Side-chain changes in a minibinder against a Dietzia VapC toxin

The binder covers a mixed surface on a VapC family toxin from a type II toxin-antitoxin system of Dietzia. The site combines a helix bearing histidine, leucine and tryptophan, a lysine-rich segment leading into a loop with exposed backbone, and several outlying polar patches. The binder has 92 residues and meets this surface with four helices.

Target sequence: MTVLLDTHLILWWMSGSPGVGPRSRALLSSSPSRYCSAVSIWEIALKKSRGKLDVVDGFEDQIPSMGMTHLPIDATHAAAVSAVSLPHRDPFDQLLVAQAQVDGLRLLTADAAILSAGLEFVLDARE

Starting binder: MKEVQKIFKKLRKEVEKLTPDELEKVKDIINPIADKPYDRSQELYLEAIENGVSDEDLFSEANPAYLLELISEDSKMLNIHILEIYRKKAAQ

Backbone model:
Amino acid sequence: MTVLLDTHLILWWMSGSPGVGPRSRALLSSSPSRYCSAVSIWEIALKKSRGKLDVVDGFEDQIPSMGMTHLPIDATHAAAVSAVSLPHRDPFDQLLVAQAQVDGLRLLTADAAILSAGLEFVLDARE
Amino acid sequence: MKEVQKIFKKLRKEVEKLTPDELEKVKDIINPIADKPYDRSQELYLEAIENGVSDEDLFSEANPAYLLELISEDSKMLNIHILEIYRKKAAQ
């Protein structure tokens, strides 16, 4: 089963953070693929450009070396955003959820707003 | 965030001077700084949503939830940098 990581989970994975729950660690270890969406790269790039995040040089190039696979976004994902219902309208979260749904992926996240939506394909990273 | 960014940039420069053993210890110190502010930010986001705070205000630097989220992200980036430095020094 393949897993899509939200932006914070990507950072947790790359930093070696122990904050991921035991079931989530087992899932990540056993999954054939850990996906990093282009949406997360876009979000990080925007935060860097706005002086809100001190991003390491070559961040996106490290994704494959850290055992993740880049996953592109296309028009089908973008169109699917209209069907996403979250408590807020963060466009990065909306598109990430839409991509997971369209591509048949499980979205691993600790984002409280995403988890509160009760979506079947969303998994709590703290578990 | 201007002051927070200055701190993280300075910390990045200082960790480059550390031994591999010291880098591991600093990483252990940084981990709770990264995780706990994120958890608190998520609690505050839900409270703000329940209180009807607009999306624009949710993701504003005036919102403590957003600031805590940014601090957590910067802390994780520092740890990513520490791991790179550790690998380079351990290979020498």

All structures and outcomes here come from computation, not from experiment. Each round alters the current lead, the best design so far, and is compared with it.

Round 1 makes the change L58→F in binder helix 3, where the leucine only grazes target H88. Computed binding goes down sharply, and the variant has no reliable predicted placement on the target. So slight a contact does not explain the loss. The ring may be too bulky here and disturb the helix, which presents binder D55 and F59 to target H88, R89 and D90.

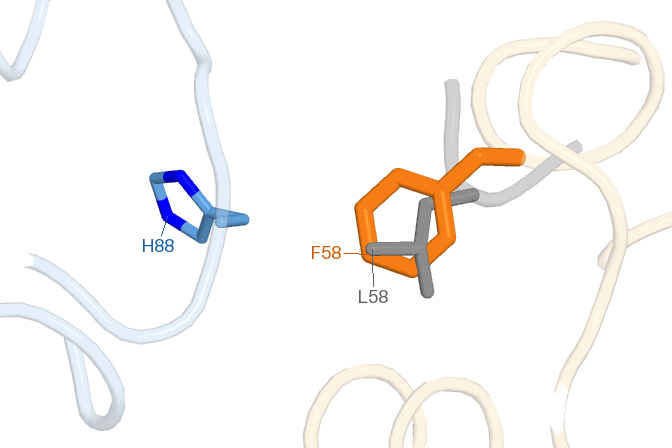
L58→F near target H88, with the variant overlaid on the earlier design's pose (old side chain gray, new one orange, target residues blue). Dashes in these pictures mark polar contacts in a single prediction; the discussion ignores those that don't recur across predictions.

Round 2 tests D74→S/N79→Y in helix 4. D74 rests on target L53 and hydrogen-bonds to the backbone of target D54, while N79 brushes target S15. The modelled interface is about as good as before, and neither change is kept. Y79 lies against S15, but S74 loses the hydrogen bond and binder E61 loses its salt bridge to target K52. Gains and losses may cancel.

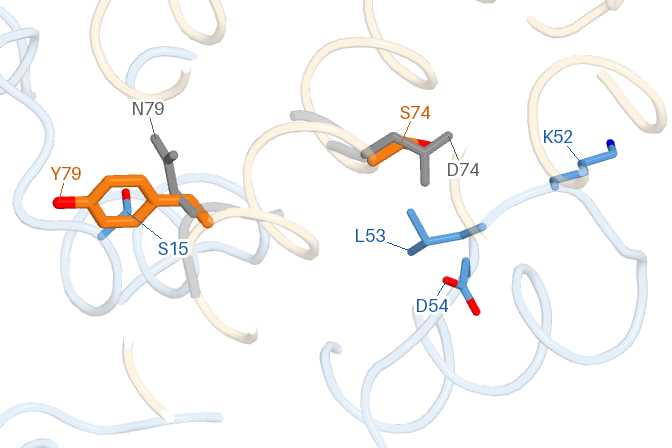
D74→S/N79→Y with target S15, K52, L53 and D54.

Round 3 introduces M77→F in helix 4, where methionine sits among target L53, V55, V56 and F59. Computed binding holds steady, so the methionine stays. The ring retains V55 and F59 and exchanges L53 and V56 for target L11 and I44. This greasy patch seems to accept either hydrophobic shape.

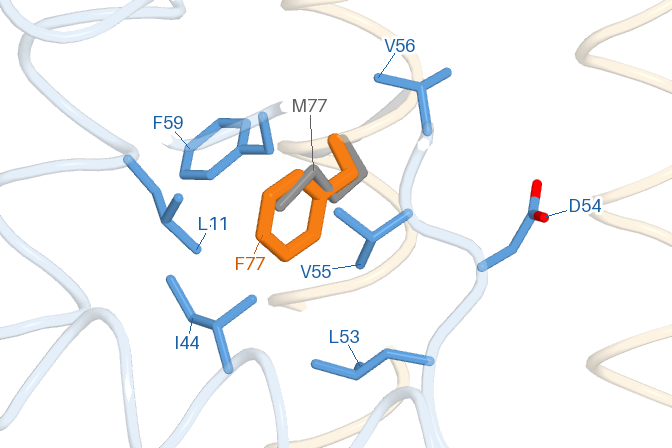
M77→F among target L11, I44, L53, V55, V56 and F59.

Round 4 combines K27→M/L58→I. K27, in helix 2, has no lasting contact with the target, and L58 is at the edge of target H88. The modelled interface neither improves nor deteriorates, and the pair is set aside. Neither new residue engages the target consistently. Isoleucine is the same size as leucine, which fits the idea that bulk is the difficulty with phenylalanine at 58.

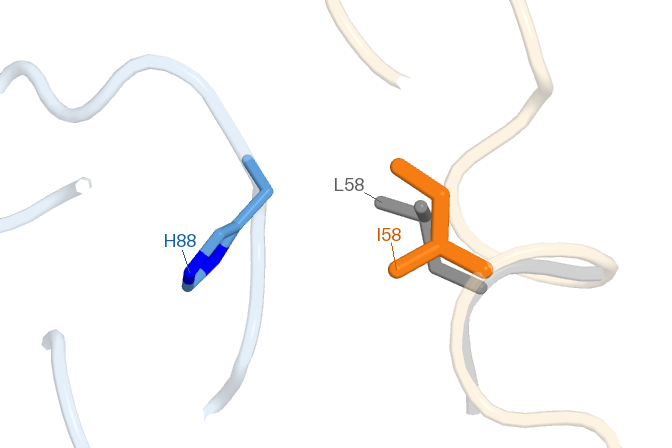
L58→I near target H88.

Round 5 applies Y38→F/E84→T. Y38, in helix 2, lies against target H8, W12 and A110 and hydrogen-bonds to the backbone of target D111, while E84, in helix 4, skims target Q62. Computed binding is essentially unchanged, and the current lead stands. F38 keeps the ring contacts without the hydrogen bond, and T84 bonds to Q62. Either the tyrosine hydroxyl matters little or the new bond offsets its loss.

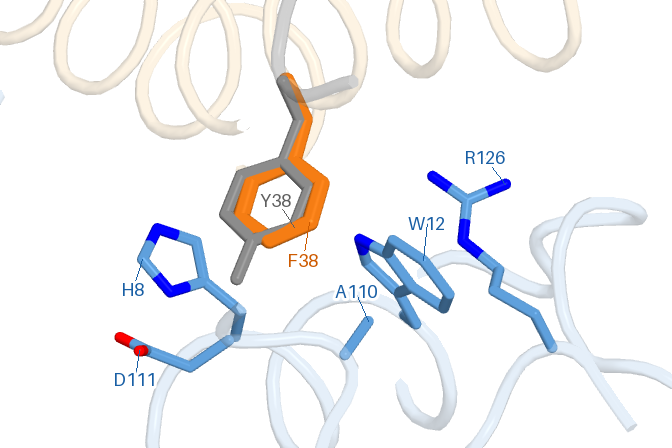
Y38→F with target H8, W12, A110, D111 and R126.

Round 6 shortens a helix 4 side chain with E73→D. The glutamate hydrogen-bonds to target H8, touches L11 and forms a salt bridge with K47, close to the like charge of target E43. The modelled interface stays level, so E73 remains. Aspartate preserves both polar links and no longer crowds E43, but gives up packing on H8 and K47. A carboxylate of either length appears to serve.

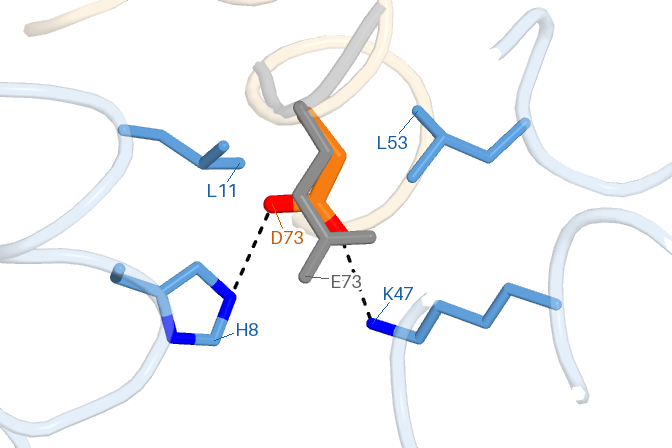
E73→D with target H8, L11, K47 and L53.

In round 7 the change is L46→F, at a helix 2 leucine that rests on target A112. The modelled interface deteriorates, and the leucine is retained. Although larger, phenylalanine makes only glancing contact with A112. A rigid, flat ring probably cannot settle against this small side chain as the branched leucine does.

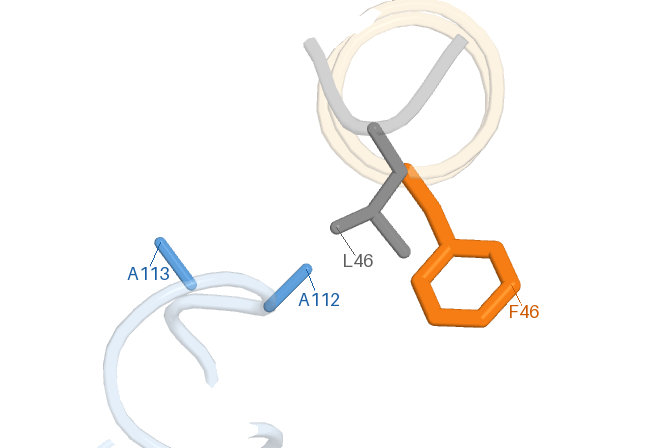
L46→F beside target A112 and A113.

Round 8 tries D39→Y in helix 2, where the aspartate forms a salt bridge with target R126. Computed binding barely moves, and the change is dropped. Tyrosine lies against target W12 and R126 and hydrogen-bonds to the backbone of G19. These contacts plausibly replace the charge pair without exceeding its value.

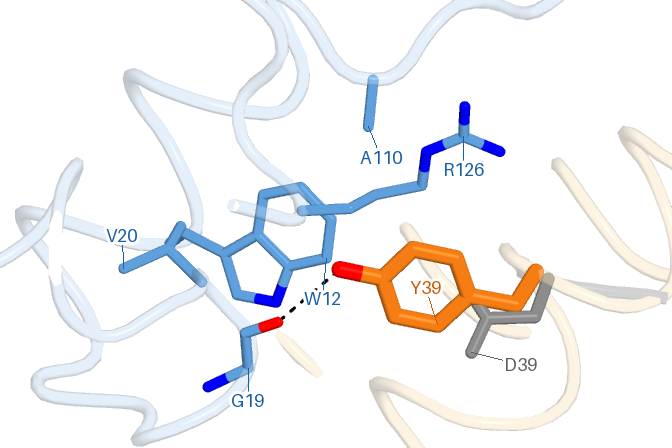
D39→Y with target W12, G19, V20, A110 and R126.

Round 9 makes K76→H in helix 4, where the lysine lies across target L11 and W12. Computed binding goes up, and the variant becomes the current lead. Histidine lets go of L11 but stays against W12 and adds a hydrogen bond to target S15. A compact, largely uncharged ring probably suits this spot better than a flexible cation, because it can both pack on tryptophan and pair with a hydroxyl.

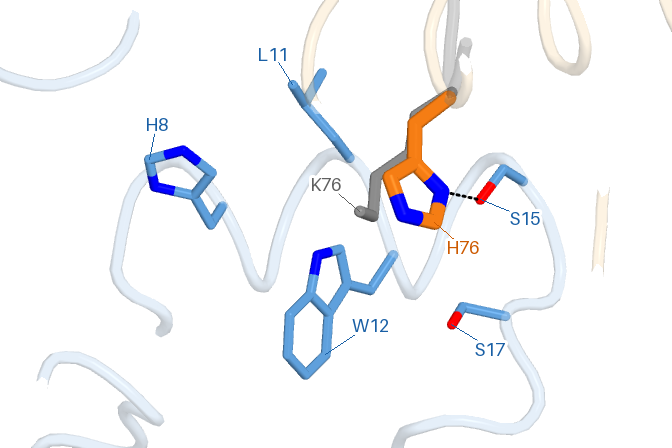
K76→H with target H8, L11, W12, S15 and S17.

Round 10 tests E61→D/D74→N. E61, in the loop after helix 3, forms a salt bridge with target K52, and D74 now makes only light contact with target K52, L53 and D54. The modelled interface improves, and both changes join H76 in the current lead. D61 keeps the salt bridge, while N74 packs on L53 and hydrogen-bonds to the backbone of K52 and D54. Binder Q5 also gains a bond to the backbone of target K48. An amide can donate as well as accept hydrogen bonds and carries no charge to repel D54, which may suit this loop. Neither change is tested alone, however, so the gain belongs to the pair.

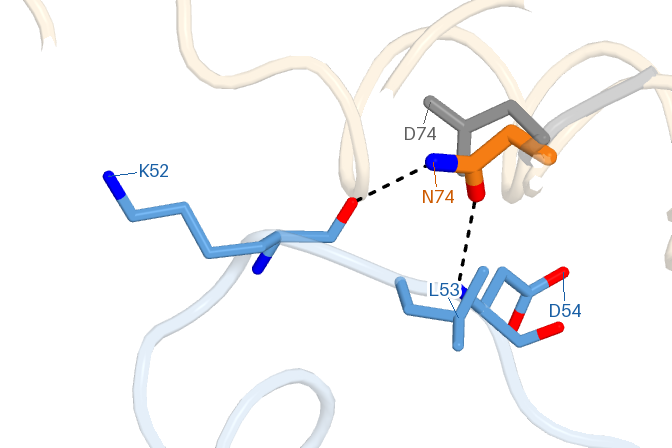
D74→N with target K52, L53 and D54.

Round 11 introduces E84→Q, at a glutamate on the fringe of target V56, D57 and Q62. Computed binding stays much the same, and E84 remains. Glutamine reaches V56 and bonds to the backbone of D57, while binder D55 loses a salt bridge with target R89. Contacts at this exposed edge may be worth little.

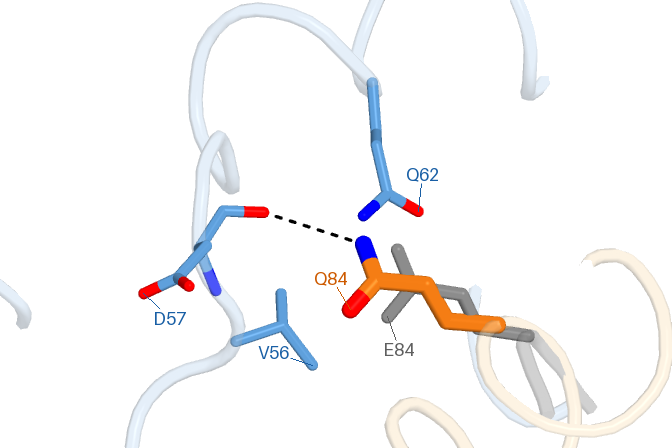
E84→Q with target V56, D57 and Q62.

Round 12 applies N31→H in helix 2, where the asparagine hydrogen-bonds to the backbone of target G16. The modelled interface is no better or worse, so the current lead stands. Histidine trades that bond for contact with target P18, and binder D35 and D55 lose salt bridges to target R126 and R89. The target loop seems to tolerate either kind of contact.

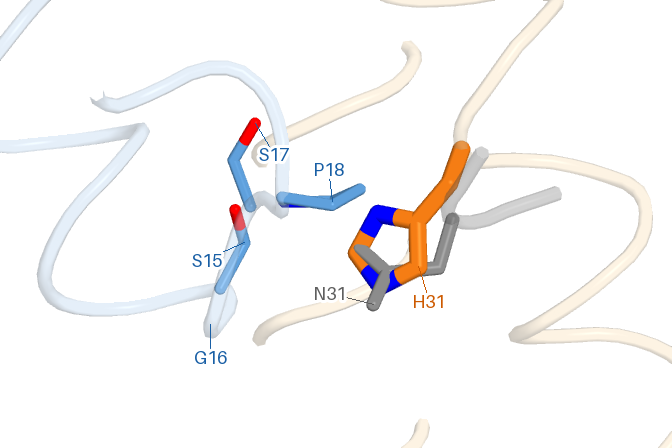
N31→H with target S15, G16, S17 and P18.

Round 13 combines Q5→M/E84→Q. Q5, in helix 1, runs along target G51 to D54 and hydrogen-bonds to the backbone of K48, G51 and L53, whereas E84 is only loosely engaged near target V56. Computed binding shows no clear shift, and neither change is adopted. M5 loses the hydrogen bonds but still covers K52 to D54, and Q84 again bonds to the backbone of target D57.

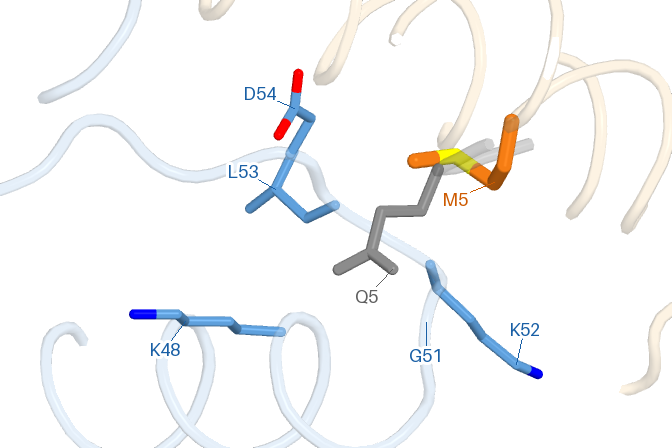
Q5→M with target K48, G51, K52, L53 and D54.

Round 14 makes Q5→M alone, replacing the same glutamine on the target loop. The modelled interface again holds level, and Q5 stays. Methionine lies along target G51 to D54 without hydrogen bonds. Its similar length and flexibility may preserve enough packing to make up for them.

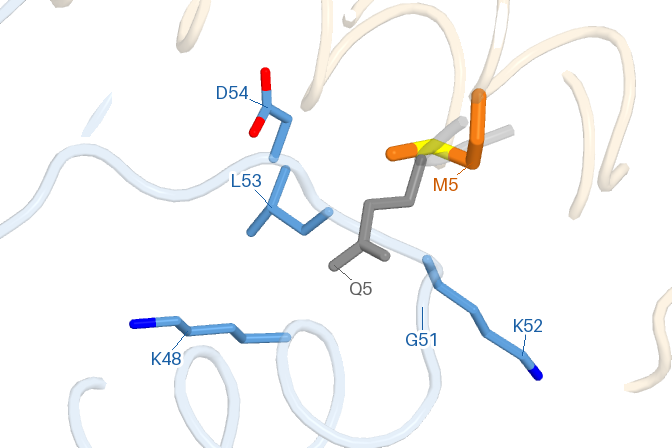
Q5→M alone, with target K48 and G51 to D54.

Round 15 tries Q5→I, putting a branched side chain where glutamine bonds to the target backbone. Computed binding is little altered, and the change is not kept. Isoleucine touches target G51, K52 and L53 but no longer D54. Together with methionine, this suggests that the glutamine's hydrogen bonds are dispensable when the loop remains covered.

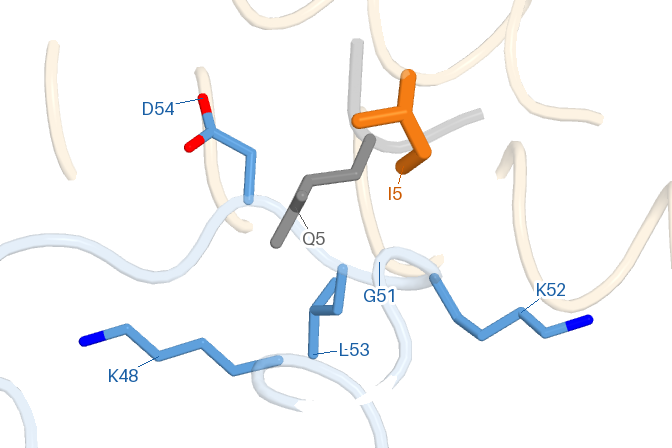
Q5→I with target K48 and G51 to D54.

In round 16 the change is H81→F in helix 4. The histidine rests on target V56 and hydrogen-bonds to both the side chain and backbone of target D54. The modelled interface is comparable, so H81 remains. Phenylalanine keeps only the V56 contact, which implies that the hydrogen bonds add little or that greasier packing compensates.

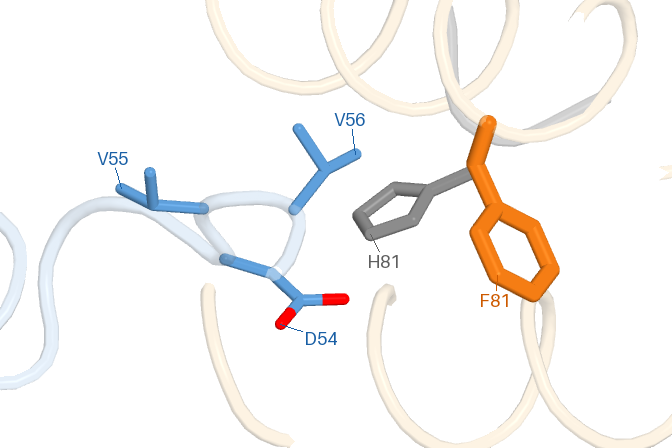
H81→F with target D54, V55 and V56.

Round 17 tests N31→H/H81→K, replacing the residues that hydrogen-bond to target G16 and D54. Computed binding goes neither up nor down, and the pair is left out. H31 again meets target P18, and K81 lies on V56 without forming a salt bridge to D54. The lysine's hydrocarbon stem probably supplies packing much as the rings do.

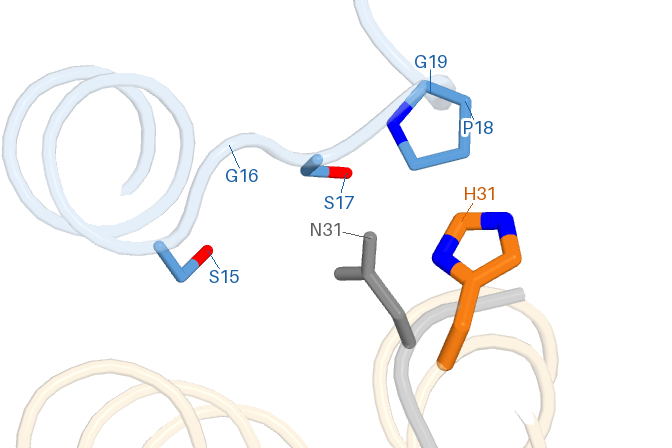
N31→H with target S15, G16, S17, P18 and G19.

Round 18 makes E3→D near the binder's N terminus, where the glutamate scarcely reaches target G51. The modelled interface is effectively the same, and E3 stays. Aspartate sits more closely against G51, but this peripheral contact appears to count for little.

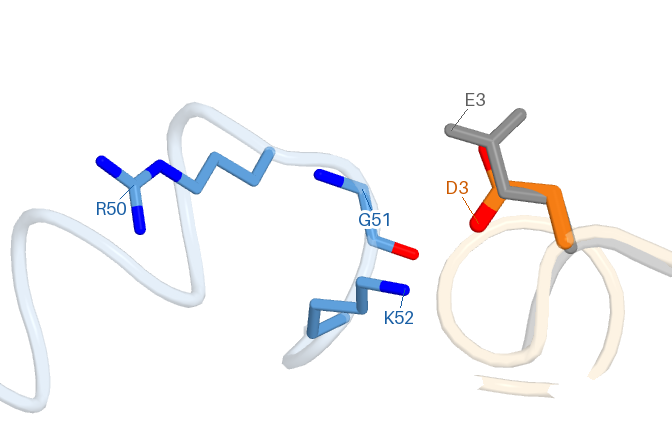
E3→D with target R50, G51 and K52.

The best design overall comes from round 10 and carries E61→D/D74→N/K76→H. Its computed binding is higher than that of the starting binder, and its interface is predicted with confidence.

Final binder: MKEVQKIFKKLRKEVEKLTPDELEKVKDIINPIADKPYDRSQELYLEAIENGVSDEDLFSDANPAYLLELISENSHMLNIHILEIYRKKAAQ

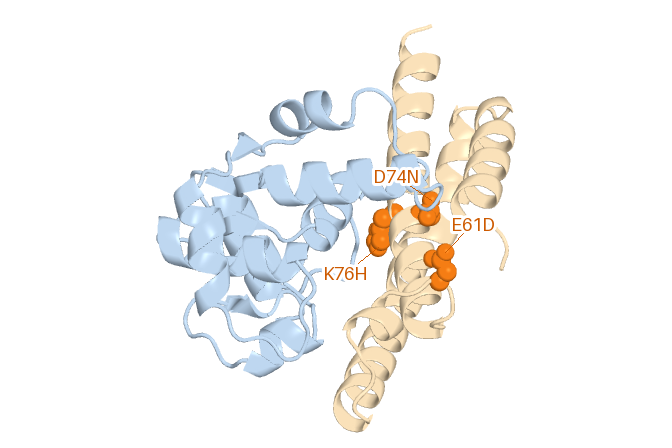
The final complex, with the target pale blue, the binder pale orange and side chains that differ from the start as orange spheres.

The predictions favor an interface centered on binder helix 4. Histidine is preferred to lysine at 76, against target W12 and S15. Asparagine at 74, along the backbone of target K52 to D54, is favored together with aspartate at 61, facing K52. An acid at 73 bridges target H8 and K47, and methionine or phenylalanine at 77 fills the hydrophobic patch around target V55 and F59. Helix 2 contributes an aromatic ring at 38, against target H8 and W12, and leucine at 46, against A112. Binder D55, F59, E69 and I80 also line the modelled interface, although their importance is untested.

Binder positions 3, 5, 31, 39, 81 and 84 tolerate the replacements tried without a predicted gain, so an added contact is not enough by itself. The predictions argue against phenylalanine at 46 and, most strongly, at 58, where a leucine-sized aliphatic side chain is favored even though it hardly meets the target.